The starting design is an antibody Fv, a heavy and a light variable domain, set against damage inducible protein CinA from Halobacteria.

Target sequence: MNDDIDRTLPMDVADALRETEETLSVAESCTGGLIGAAITAVPGASDYFESGLTTYAYDAKRRHLGVGREPLDEHGAVSEPVAREMARGVRDVTNVTWGVSTTGVAGPTGGGEETPVGTVFIGVAYAGPWGSESSYATVSRYEFSGDRADVRAKTVDRALADLLAEVKGQHPEAVDAETDIDLETNADTDTDTDTDTDTAE

Starting design: VH: QVQLVQSGAEVQKPGASVKVSCKASGYTFTNLVINWVRQATGQGLEWMGWMNMNSDKPGYAQKFQGRVTLTRNTSISTAYMELTSLRSEDTAVYYCATIKEIKRINIVYLEYWGQGTLVTVSS VL: DIQLTQSPSSLSASVGDSVTITCRASQGIYNSLAWYQQRPGKVPEVLIYAASTLLSGVPSRFSGSGSGTDFTLTISSLQPEDVATYYCQKNGIYTLTFGQGTRLEIK

This is the structural model for those sequences.
């Protein structure tokens, strides 16, 4: 037990955001608050973690995150455009550097033809230096295996790993000395990391 | 300790243009983002736009889009604001100012200000 | 398109008074608000950012509060040197917006 105190993704995120002096908020749908719970399990999370908003309902996404009617009506809540607007929304509403969003079908029901059970979109939005035009948002689509609890847990880990990769991308020298997180080491097979046009820019 | 020194007062006729300069010192010029703000006599502050001294890319307040042009000359550490098609209501003191960004909380304010340049538009 | 509306437009108060100036945003801006002081004949200077954080060197009689749409600047014991116009300001991703200002005089 004592030799199992290894670095975890929440601790790696904490180290990275403290070193870069950046801040984080999360917008959760299918994960229901689990990302915020994982983040706040690290002592001193208030140094970098501003808030977590669990926006499960359609109207909650609109009211609290400013997600537009058009992407919700045209694409549904489990979609790349909605995940992007959720990530941007939580970043902007809470005045933080990084916004992370999760929306998906955790199951056991609720799947559709284009969003089968286990489908999750994870958004990461960055607020770059003011006047630099370097702000962005990325979205990745995953299909996780397992039951509802598995999908939710895998989503938490993937969201934190995706965030860490983006932080490292913006601050390669500051973060690179600390950890190397490989997004390709997933134990589940065939996570589709090919994103559509929104991440191909 | 950024210092911003602006060009002197200008008197212009309606329809003319004016170009105000803002020379920066005490900091690496290309690391600055310089904003322009004007203040008519007895009136409030009105934001006009910004210029990133590194990328040479400006942004403009909607009210001034099409009439204001922001430029810079890095070799002399100087930013410029040009306002065209002047009208009497353009009579104001024009300021340049640098930003301070509090990155942790994504907050921006104007930290160091030039002394201001009075532009008077009269026939 | 976010507007900031300050009130009152002007006020007079005596040395030692507690005064309050308000700034209202047309939409929620969380805590993205700064307060400036512009003394007569001087350039504006920031007092407070993030609604409530005082800059170093700003006297402790100044305080800011609020979040969302309603913000206040309070001077708890007015001094003669506080004669100025006070402005609120918010930033967006690409923009700055100022309130119209509040002129404070000593009587």
């Amino acid at each position: 037990m004592n030799d199992d105190i290894d670095r975890t993704l929440p601790m790696d995120v904490a180290d990275a955001l403290r070193e870069t002096e950046e801040t984080l908020s999360v917008a959760e749908s299918c994960t229901g608050g689990l990302i915020g719970a994982a983040i706040t399990a690290v002592p001193g999370a208030s140094d970098y973690f501003e808030s977590g908003l669990t926006t499960y309902a359609y109207d909650a996404k609109r009211r609290h995150l400013g997600v537009g009617r058009e992407p919700l009506d045209e694409h549904g809540a489990v979609s790349e455009p909605v995940a992007r607007e959720m990530a941007r929304g939580v970043r902007d509403v809470t005045n933080v550097t990084w916004g992370v969003s999760t929306t998906g079908v955790a199951g056991p029901t609720g799947g559709g033809e284009e969003t089968p059970v286990g489908t999750v979109f994870i958004g990461v939005a960055y607020a770059g230096p003011w006047g630099s035009e370097s702000s962005y948002a990325t979205v990745s689509r995953y299909e996780f295996s397992g039951d509802r609890a598995d999908v939710r847990a895998k989503t938490v880990d993937r969201a934190l790993a995706d965030l860490l990769a983006e932080v490292k991308g913006q601050h390669p020298e500051a973060v690179d000395a600390e950890t190397d997180i490989d997004l390709e080491t997933n134990a589940d097979t065939d996570t589709d990391t090919d994103t559509d046009t929104d991440t191909a820019e | 300790q950024v210092q911003l020194v602006q060009s002197g007062a200008e008197v212009q006729k309606p329809g003319a243009s004016v170009k105000v300069s803002c020379k920066a010192s005490g900091y690496t010029f290309t690391n600055l983002v310089i904003n322009w703000v004007r203040q008519a006599t007895g009136q409030g502050l009105e934001w006009m736009g910004w210029m990133n001294m590194n990328s040479d890319k400006p942004g403009y307040a909607q009210k001034f889009q099409g009439r204001v042009t922001l430029t810079r000359n890095t070799s002399i550490s100087t930013a410029y604001m040009e306002l065209t098609s002047l009208r009497s209501e353009d009579t104001a003191v024009y300021y340049c100012a640098t930003i301070k960004e509090i990155k942790r909380i994504n907050i921006v304010y104007l930290e160091y200000w030039g002394q201001g340049t009075l532009v008077t538009v009269s026939s | 398109d976010i507007q900031l509306t300050q009130s009152p437009s002007s006020l007079s108060a005596s040395v030692g008074d507690s005064v309050t100036i308000t700034c209202r945003a047309s939409q929620g801006i969380y805590n993205s608000l700064a307060w400036y002081q512009q003394r007569p004949g001087k350039v504006p200077e920031v007092l407070i950012y993030a609604a409530s954080t005082l800059l170093s060197g700003v006297p402790s009689r100044f305080s800011g509060s609020g979040s969302g749409t309603d913000f206040t600047l309070t001077i708890s014991s007015l001094q003669p040197e506080d004669v100025a116009t006070y402005y609120c300001q918010k930033n967006g991703i690409y923009t700055l917006t100022f309130g119209q200002g509040t002129r404070l005089e000593i009587k």

Residues are numbered sequentially along each chain, not by an antibody scheme. All structures and outcomes here are computed, and none has been tested by experiment.

The Fv closes around a target loop bearing Trp130. Heavy Val33, Asn35, Trp50, Ile99, Glu101 and Val108 lie against this tryptophan, as does light Leu96. To the sides, heavy Arg104 reaches target Thr23 and Asp47, and light Tyr30 meets target Glu50 and Thr94. Each design is compared with the baseline, the best design so far, initially this one.

What does heavy Glu101Met + light Tyr94Trp do?

Result: Predicted affinity falls. Heavy Glu101, in CDR-H3, lies against target Pro129 and Trp130 and hydrogen-bonds to the latter's backbone, a bond methionine is poorly suited to make. Light Tyr94, in CDR-L3, only grazes that tryptophan. The variant has no reliable placement, and either replacement could be responsible.

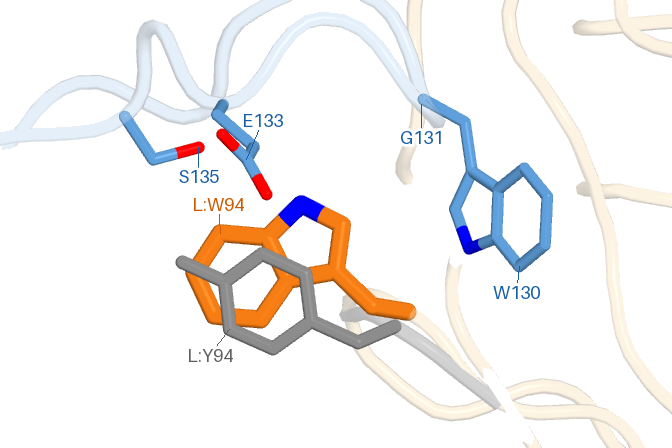
Light Tyr94Trp overlaid on the baseline pose near target Trp130 and Glu133, with the old side chain gray, the new one orange and target residues blue. These views use one predicted model apiece and draw its polar contacts as dashes; the description keeps to bonds found in a majority of the models.

How does heavy Arg104His + light Tyr30Asp fare?

Result: It scores below the baseline. Histidine may be too short to repeat the bond from heavy Arg104 to the target Asp47 backbone. Aspartate removes the light Tyr30 ring and would bring a negative charge near target Glu50. Both explanations are tentative, since the pose is uncertain.

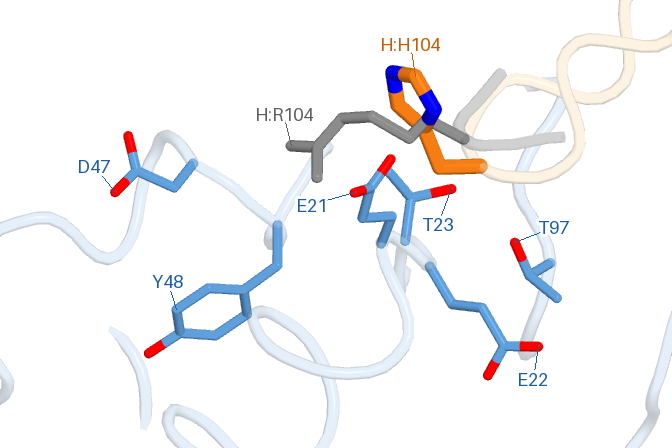
Heavy Arg104His overlaid on the baseline pose near target Thr23 and Asp47.

What follows from heavy Lys57Leu + light Leu96Ala?

Result: The pair is predicted to destabilize the complex. Heavy Lys57, in CDR-H2, only brushes target Glu133, although their opposite charges may help. Light Leu96 lines the pocket for target Trp130, where alanine could leave a gap. No dependable pose emerges to test either idea.

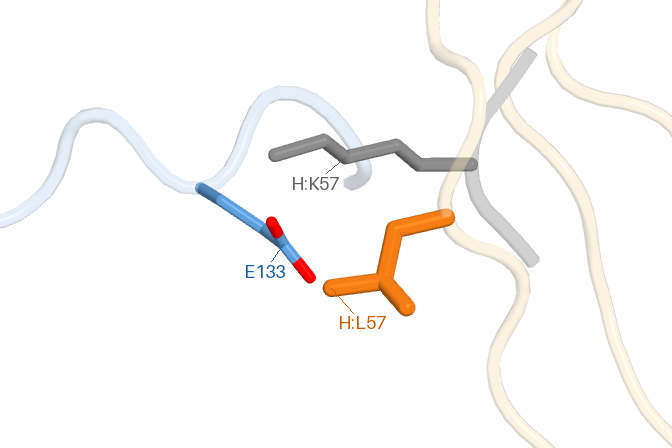
Heavy Lys57Leu overlaid on the baseline pose beside target Glu133.

What happens with light Tyr30Trp?

Result: Predicted affinity rises, and this becomes the baseline. The CDR-L1 tryptophan keeps the hydrogen bond to target Glu50 and the packing on target Glu50 and Thr94, and also covers target Ser51 and Val93. Its broader ring probably fills this patch more fully. Nearby, light Lys90 and the light Ile29 backbone gain bonds to target Asn95.

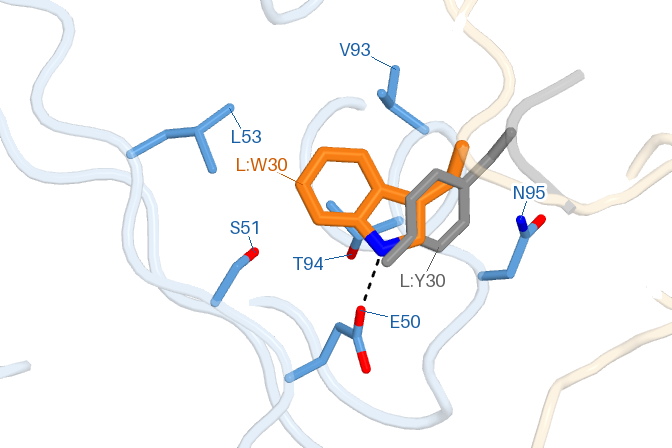
Light Tyr30Trp among target Glu50, Ser51, Val93 and Thr94.

What is the effect of heavy Arg104Leu + heavy Asn106Leu?

Result: The design scores far below the baseline. In CDR-H3, heavy Arg104 engages target Thr23 and Asp47, while heavy Asn106 rests on target Asn95. Leucines cannot form side-chain hydrogen bonds, which may matter on this polar surface. Their own contacts cannot be assigned with confidence.

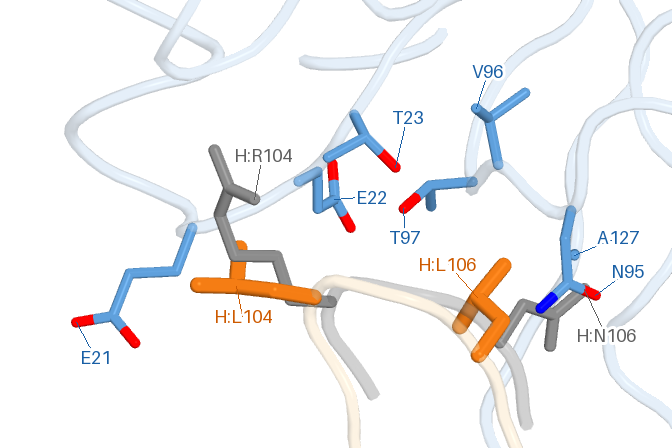
Heavy Arg104Leu + heavy Asn106Leu near target Thr23, Asn95 and Val96.

How does light Ile93Ser + light Tyr94Gly compare?

Result: Predicted affinity falls sharply. In the baseline, light Ile93 touches target Asp92, and light Tyr94 lies against target Glu133 and the tail from Asp198 to Ala200. Shrinking both plausibly removes packing and loosens CDR-L3, though the new pose is too uncertain to tell.

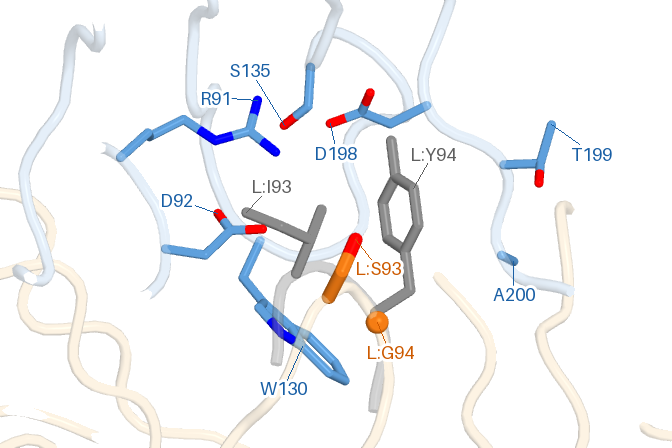
Light Ile93Ser + light Tyr94Gly overlaid on the baseline pose near target Asp92, Trp130 and Asp198.

What does light Lys90His do?

Result: It is predicted to destabilize the complex. Lysine hydrogen-bonds to target Asn95, whereas the shorter histidine makes no lasting contact. Light Ile29 also loses its bond to that asparagine, and light Tyr94 leaves target Glu133. New backbone bonds from heavy Ile105 and Asn106 to target Asn95 apparently do not compensate.

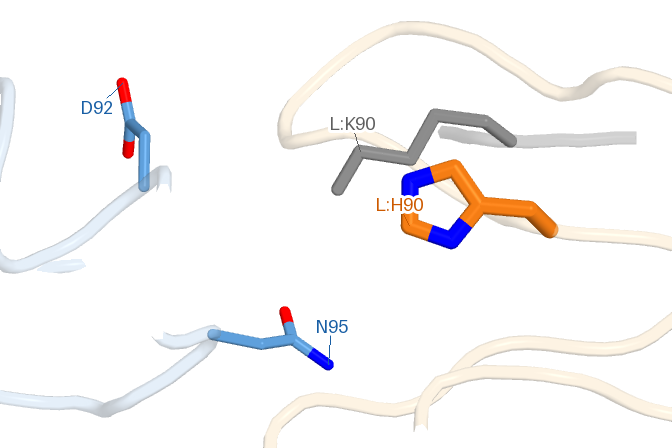
Light Lys90His near target Asp92 and Asn95.

What about heavy Arg104Leu alone?

Result: Predicted affinity falls steeply, so this replacement is enough for a large loss. No trustworthy pose remains. Leucine could in principle keep the main-chain bond to target Thr23, so the likelier loss is arginine's long, positive side chain, which bonds to the target Asp47 backbone in an acidic neighborhood.

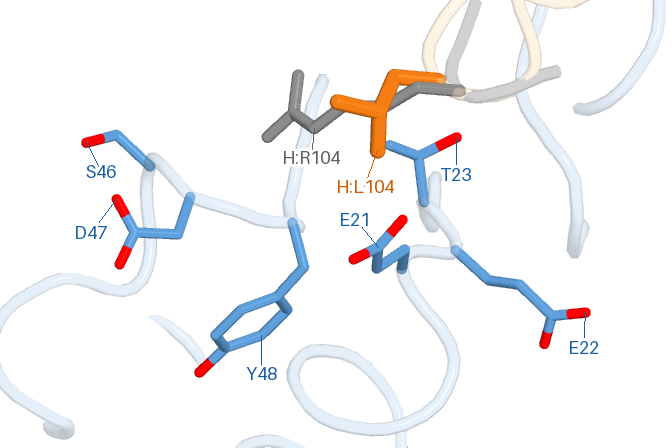
Heavy Arg104Leu near target Glu21, Thr23 and Asp47.

How does heavy Asn52Leu + light Leu96Asp fare?

Result: It scores well below the baseline, with no settled pose. Leucine cannot reproduce the bond from heavy Asn52 to the target Gly131 backbone, and aspartate would put a charge in the pocket for target Trp130. Either could be costly.

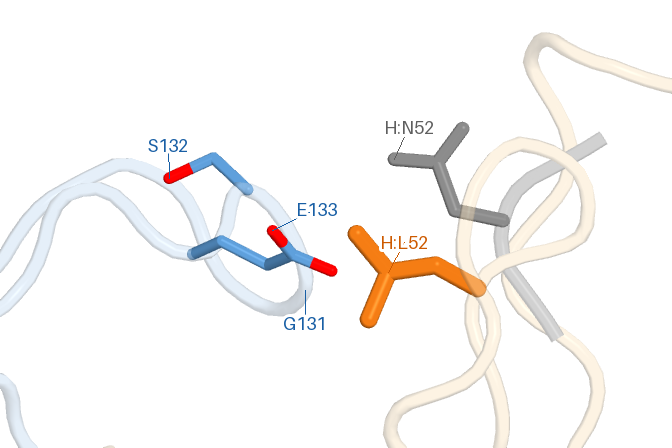
Heavy Asn52Leu beside target Gly131, Ser132 and Glu133.

What comes of heavy Asn31Asp + light Tyr94Asp?

Result: The pair is predicted to stabilize the complex greatly and becomes the baseline. Light Asp94 trades the tyrosine's packing for hydrogen bonds to the backbone of target Gly131 and Glu133, while light Ile93 loses its contacts with target Asp92 and Trp130. A short carboxylate is a good partner for backbone NH groups, which may explain its fit despite nearby acids. Heavy position 31 makes no persistent contact before or after, so light Asp94 is the likelier cause, but it is not tested alone.

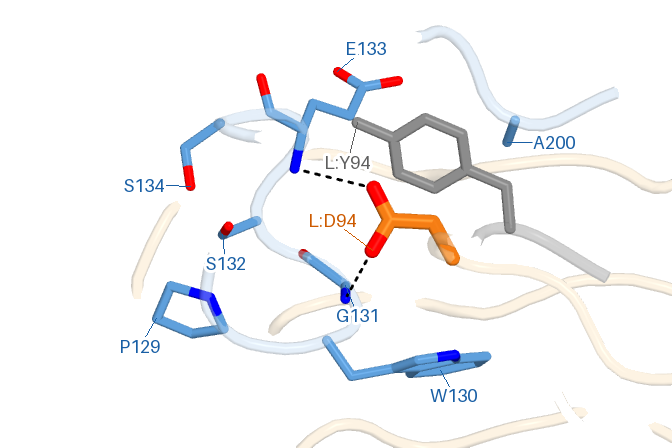
Light Tyr94Asp beside target Trp130, Gly131 and Glu133.

What changes with heavy Asn54Gly + heavy Glu101Tyr?

Result: Predicted affinity holds about level, and the baseline stays. Heavy position 54 has no stable target contact in either form. Heavy Tyr101 still rests on target Pro129 and Trp130 but lacks the glutamate's hydrogen bond. Ring packing may make up for that loss.

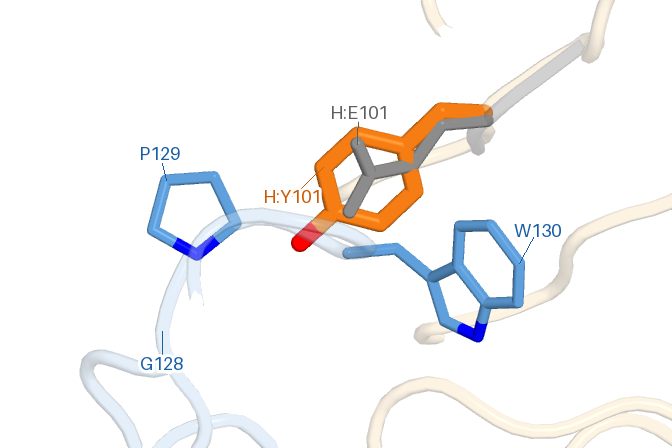
Heavy Glu101Tyr against target Pro129 and Trp130.

What does light Trp30Arg + light Ile93Phe do?

Result: This design falls far short of the baseline in predicted affinity. Arginine might pair with target Glu50 but gives up the broad ring covering target Ser51, Val93 and Thr94. Phenylalanine may crowd the spot where light Ile93 now meets target Arg91 and Ala127. Neither new side chain can be placed reliably.

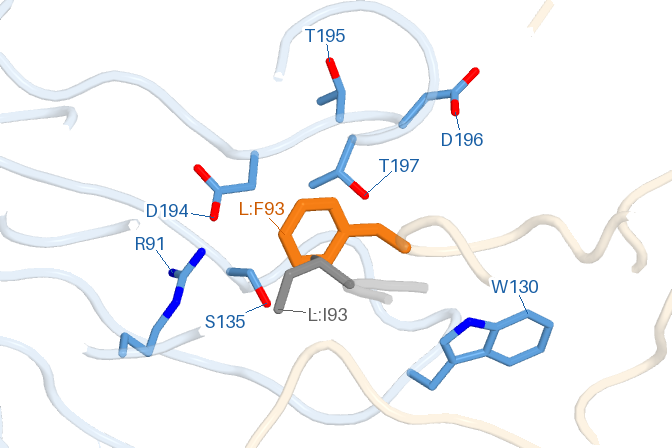
Light Ile93Phe near target Arg91, Trp130 and Asp194.

How does light Thr95Leu compare?

Result: It scores below the baseline. Both side chains make only glancing contact with target Trp130, so the contacts do not explain the drop.

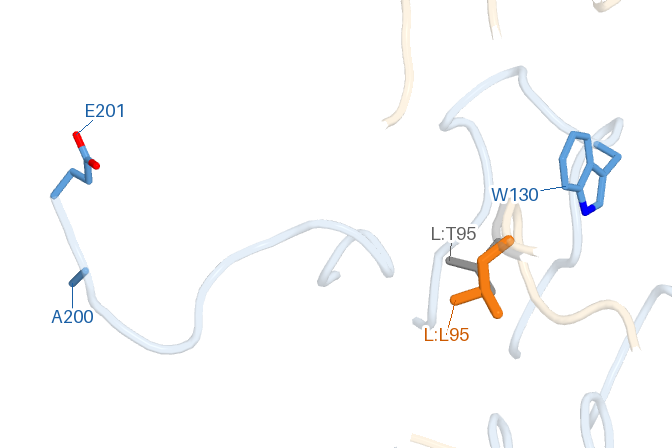
Light Thr95Leu near target Trp130 and Ala200.

What is the effect of light Asn31Ser?

Result: Predicted affinity is essentially unchanged, and the replacement is not kept. The asparagine only skims target Asn95, and serine makes no regular contact, so little seems to be at stake.

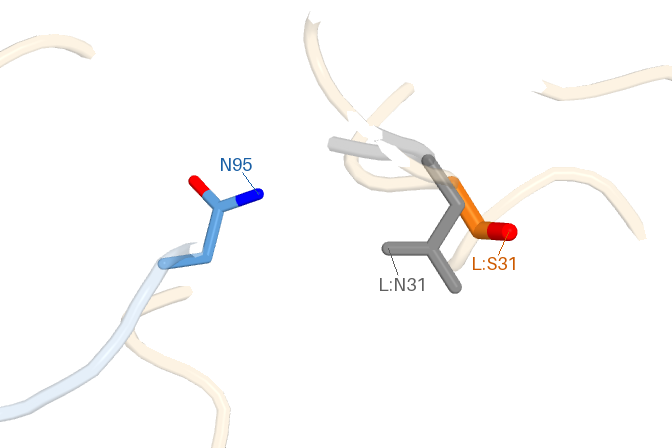
Light Asn31Ser beside target Asn95.

And light Ile29Phe + light Asn31Ser?

Result: Predicted affinity rises, and the pair enters the baseline. Light Phe29 hardly touches target Val93 and lacks the isoleucine's backbone bond to target Asn95. However, light Ser31 now bonds to that asparagine through both backbone and side chain, and the light Ser32 backbone joins in. Light Trp30 gains a backbone-to-backbone bond with target Val93 and loses its bond to target Glu50, while light Lys90 releases target Asn95. Since the serine alone changes little, phenylalanine seems necessary, perhaps by reshaping CDR-L1.

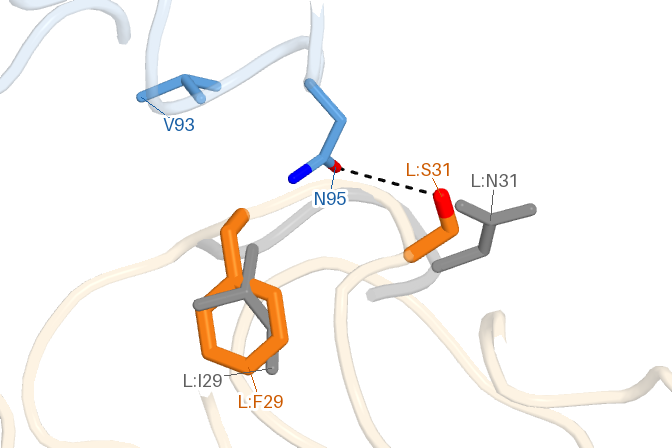
Light Ile29Phe + light Asn31Ser near target Val93 and Asn95.

What happens with heavy Asn35Gln + light Phe29Trp?

Result: The pair is predicted to destabilize the complex severely, leaving the pose unresolved. Heavy Asn35 borders target Trp130, where a longer side chain may crowd the pocket. Light Phe29 has little target contact, but a larger ring could distort CDR-L1.

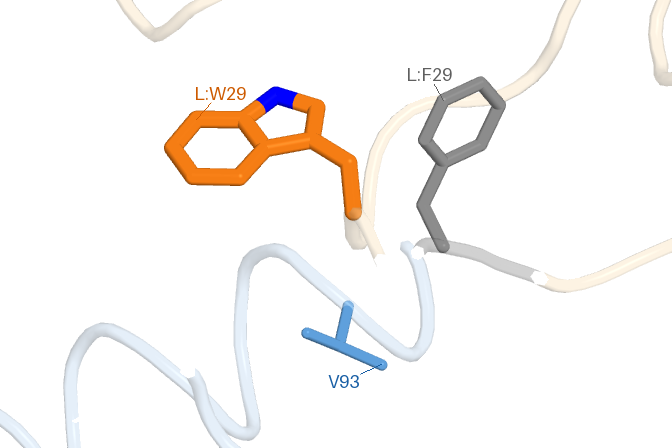
Light Phe29Trp overlaid on the baseline pose near target Val93.

How does heavy Arg104Asp + heavy Asn106Ala fare?

Result: Predicted affinity falls a long way, and no credible pose is found. Aspartate reverses the charge near target Asp47. Alanine removes the heavy Asn106 amide, which by now lies against target Asn95 and Val96 and bonds to the latter's backbone. Their separate costs are unknown.

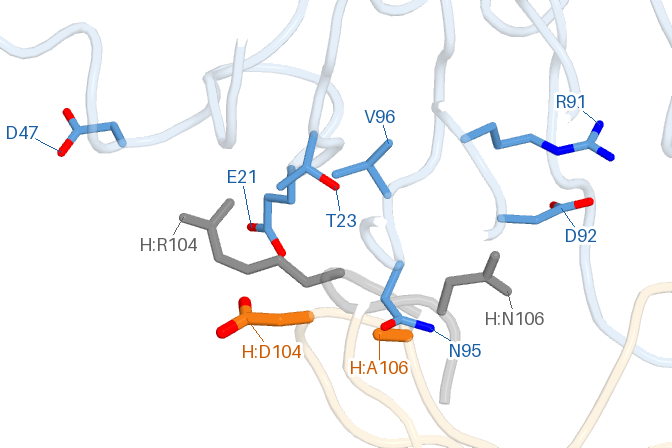
Heavy Arg104Asp + heavy Asn106Ala overlaid on the baseline pose near target Thr23, Asp47, Asn95 and Val96.

The best design carries heavy Asn31Asp + light Ile29Phe + light Tyr30Trp + light Asn31Ser + light Tyr94Asp. It scores far above the start, and its interface is predicted with confidence.

Final design: VH: QVQLVQSGAEVQKPGASVKVSCKASGYTFTDLVINWVRQATGQGLEWMGWMNMNSDKPGYAQKFQGRVTLTRNTSISTAYMELTSLRSEDTAVYYCATIKEIKRINIVYLEYWGQGTLVTVSS VL: DIQLTQSPSSLSASVGDSVTITCRASQGFWSSLAWYQQRPGKVPEVLIYAASTLLSGVPSRFSGSGSGTDFTLTISSLQPEDVATYYCQKNGIDTLTFGQGTRLEIK

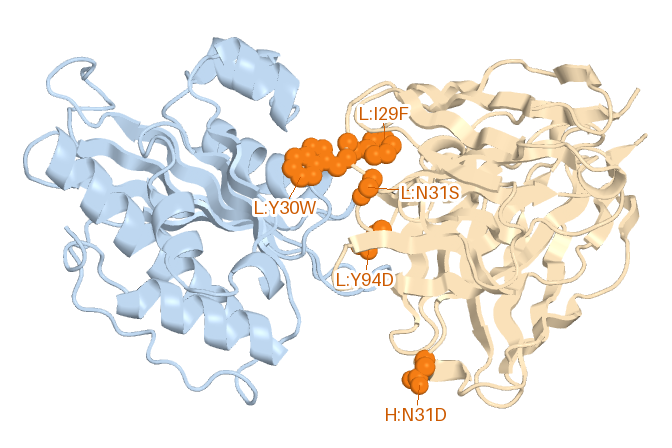
The whole final complex, with the target pale blue, the binder pale orange and side chains that differ from the start as orange spheres.

The predictions favor a snug, largely nonpolar pocket for target Trp130, built from heavy Val33, Asn35, Trp50, Ile99 and Val108 and light Leu96. Heavy position 101 can apparently be glutamate or tyrosine. Beside the pocket, they favor short polar side chains that bond to the target backbone at Gly131 and Glu133, as heavy Asn52 and light Asp94 do.

On the flanks, the models favor arginine at heavy 104, facing target Thr23 and Asp47, and a broad aromatic ring at light 30, over target Glu50, Ser51, Val93 and Thr94. Around target Asn95 and Val96 they favor small hydrogen-bonding residues, namely heavy Asn106 and light Ser31 and Ser32, together with light Phe29.

The clearest things to avoid are replacing heavy Arg104 and introducing light Lys90His or light Thr95Leu. Shrinking, charging or crowding the pocket lining also looks unfavorable, though that evidence comes only from paired replacements.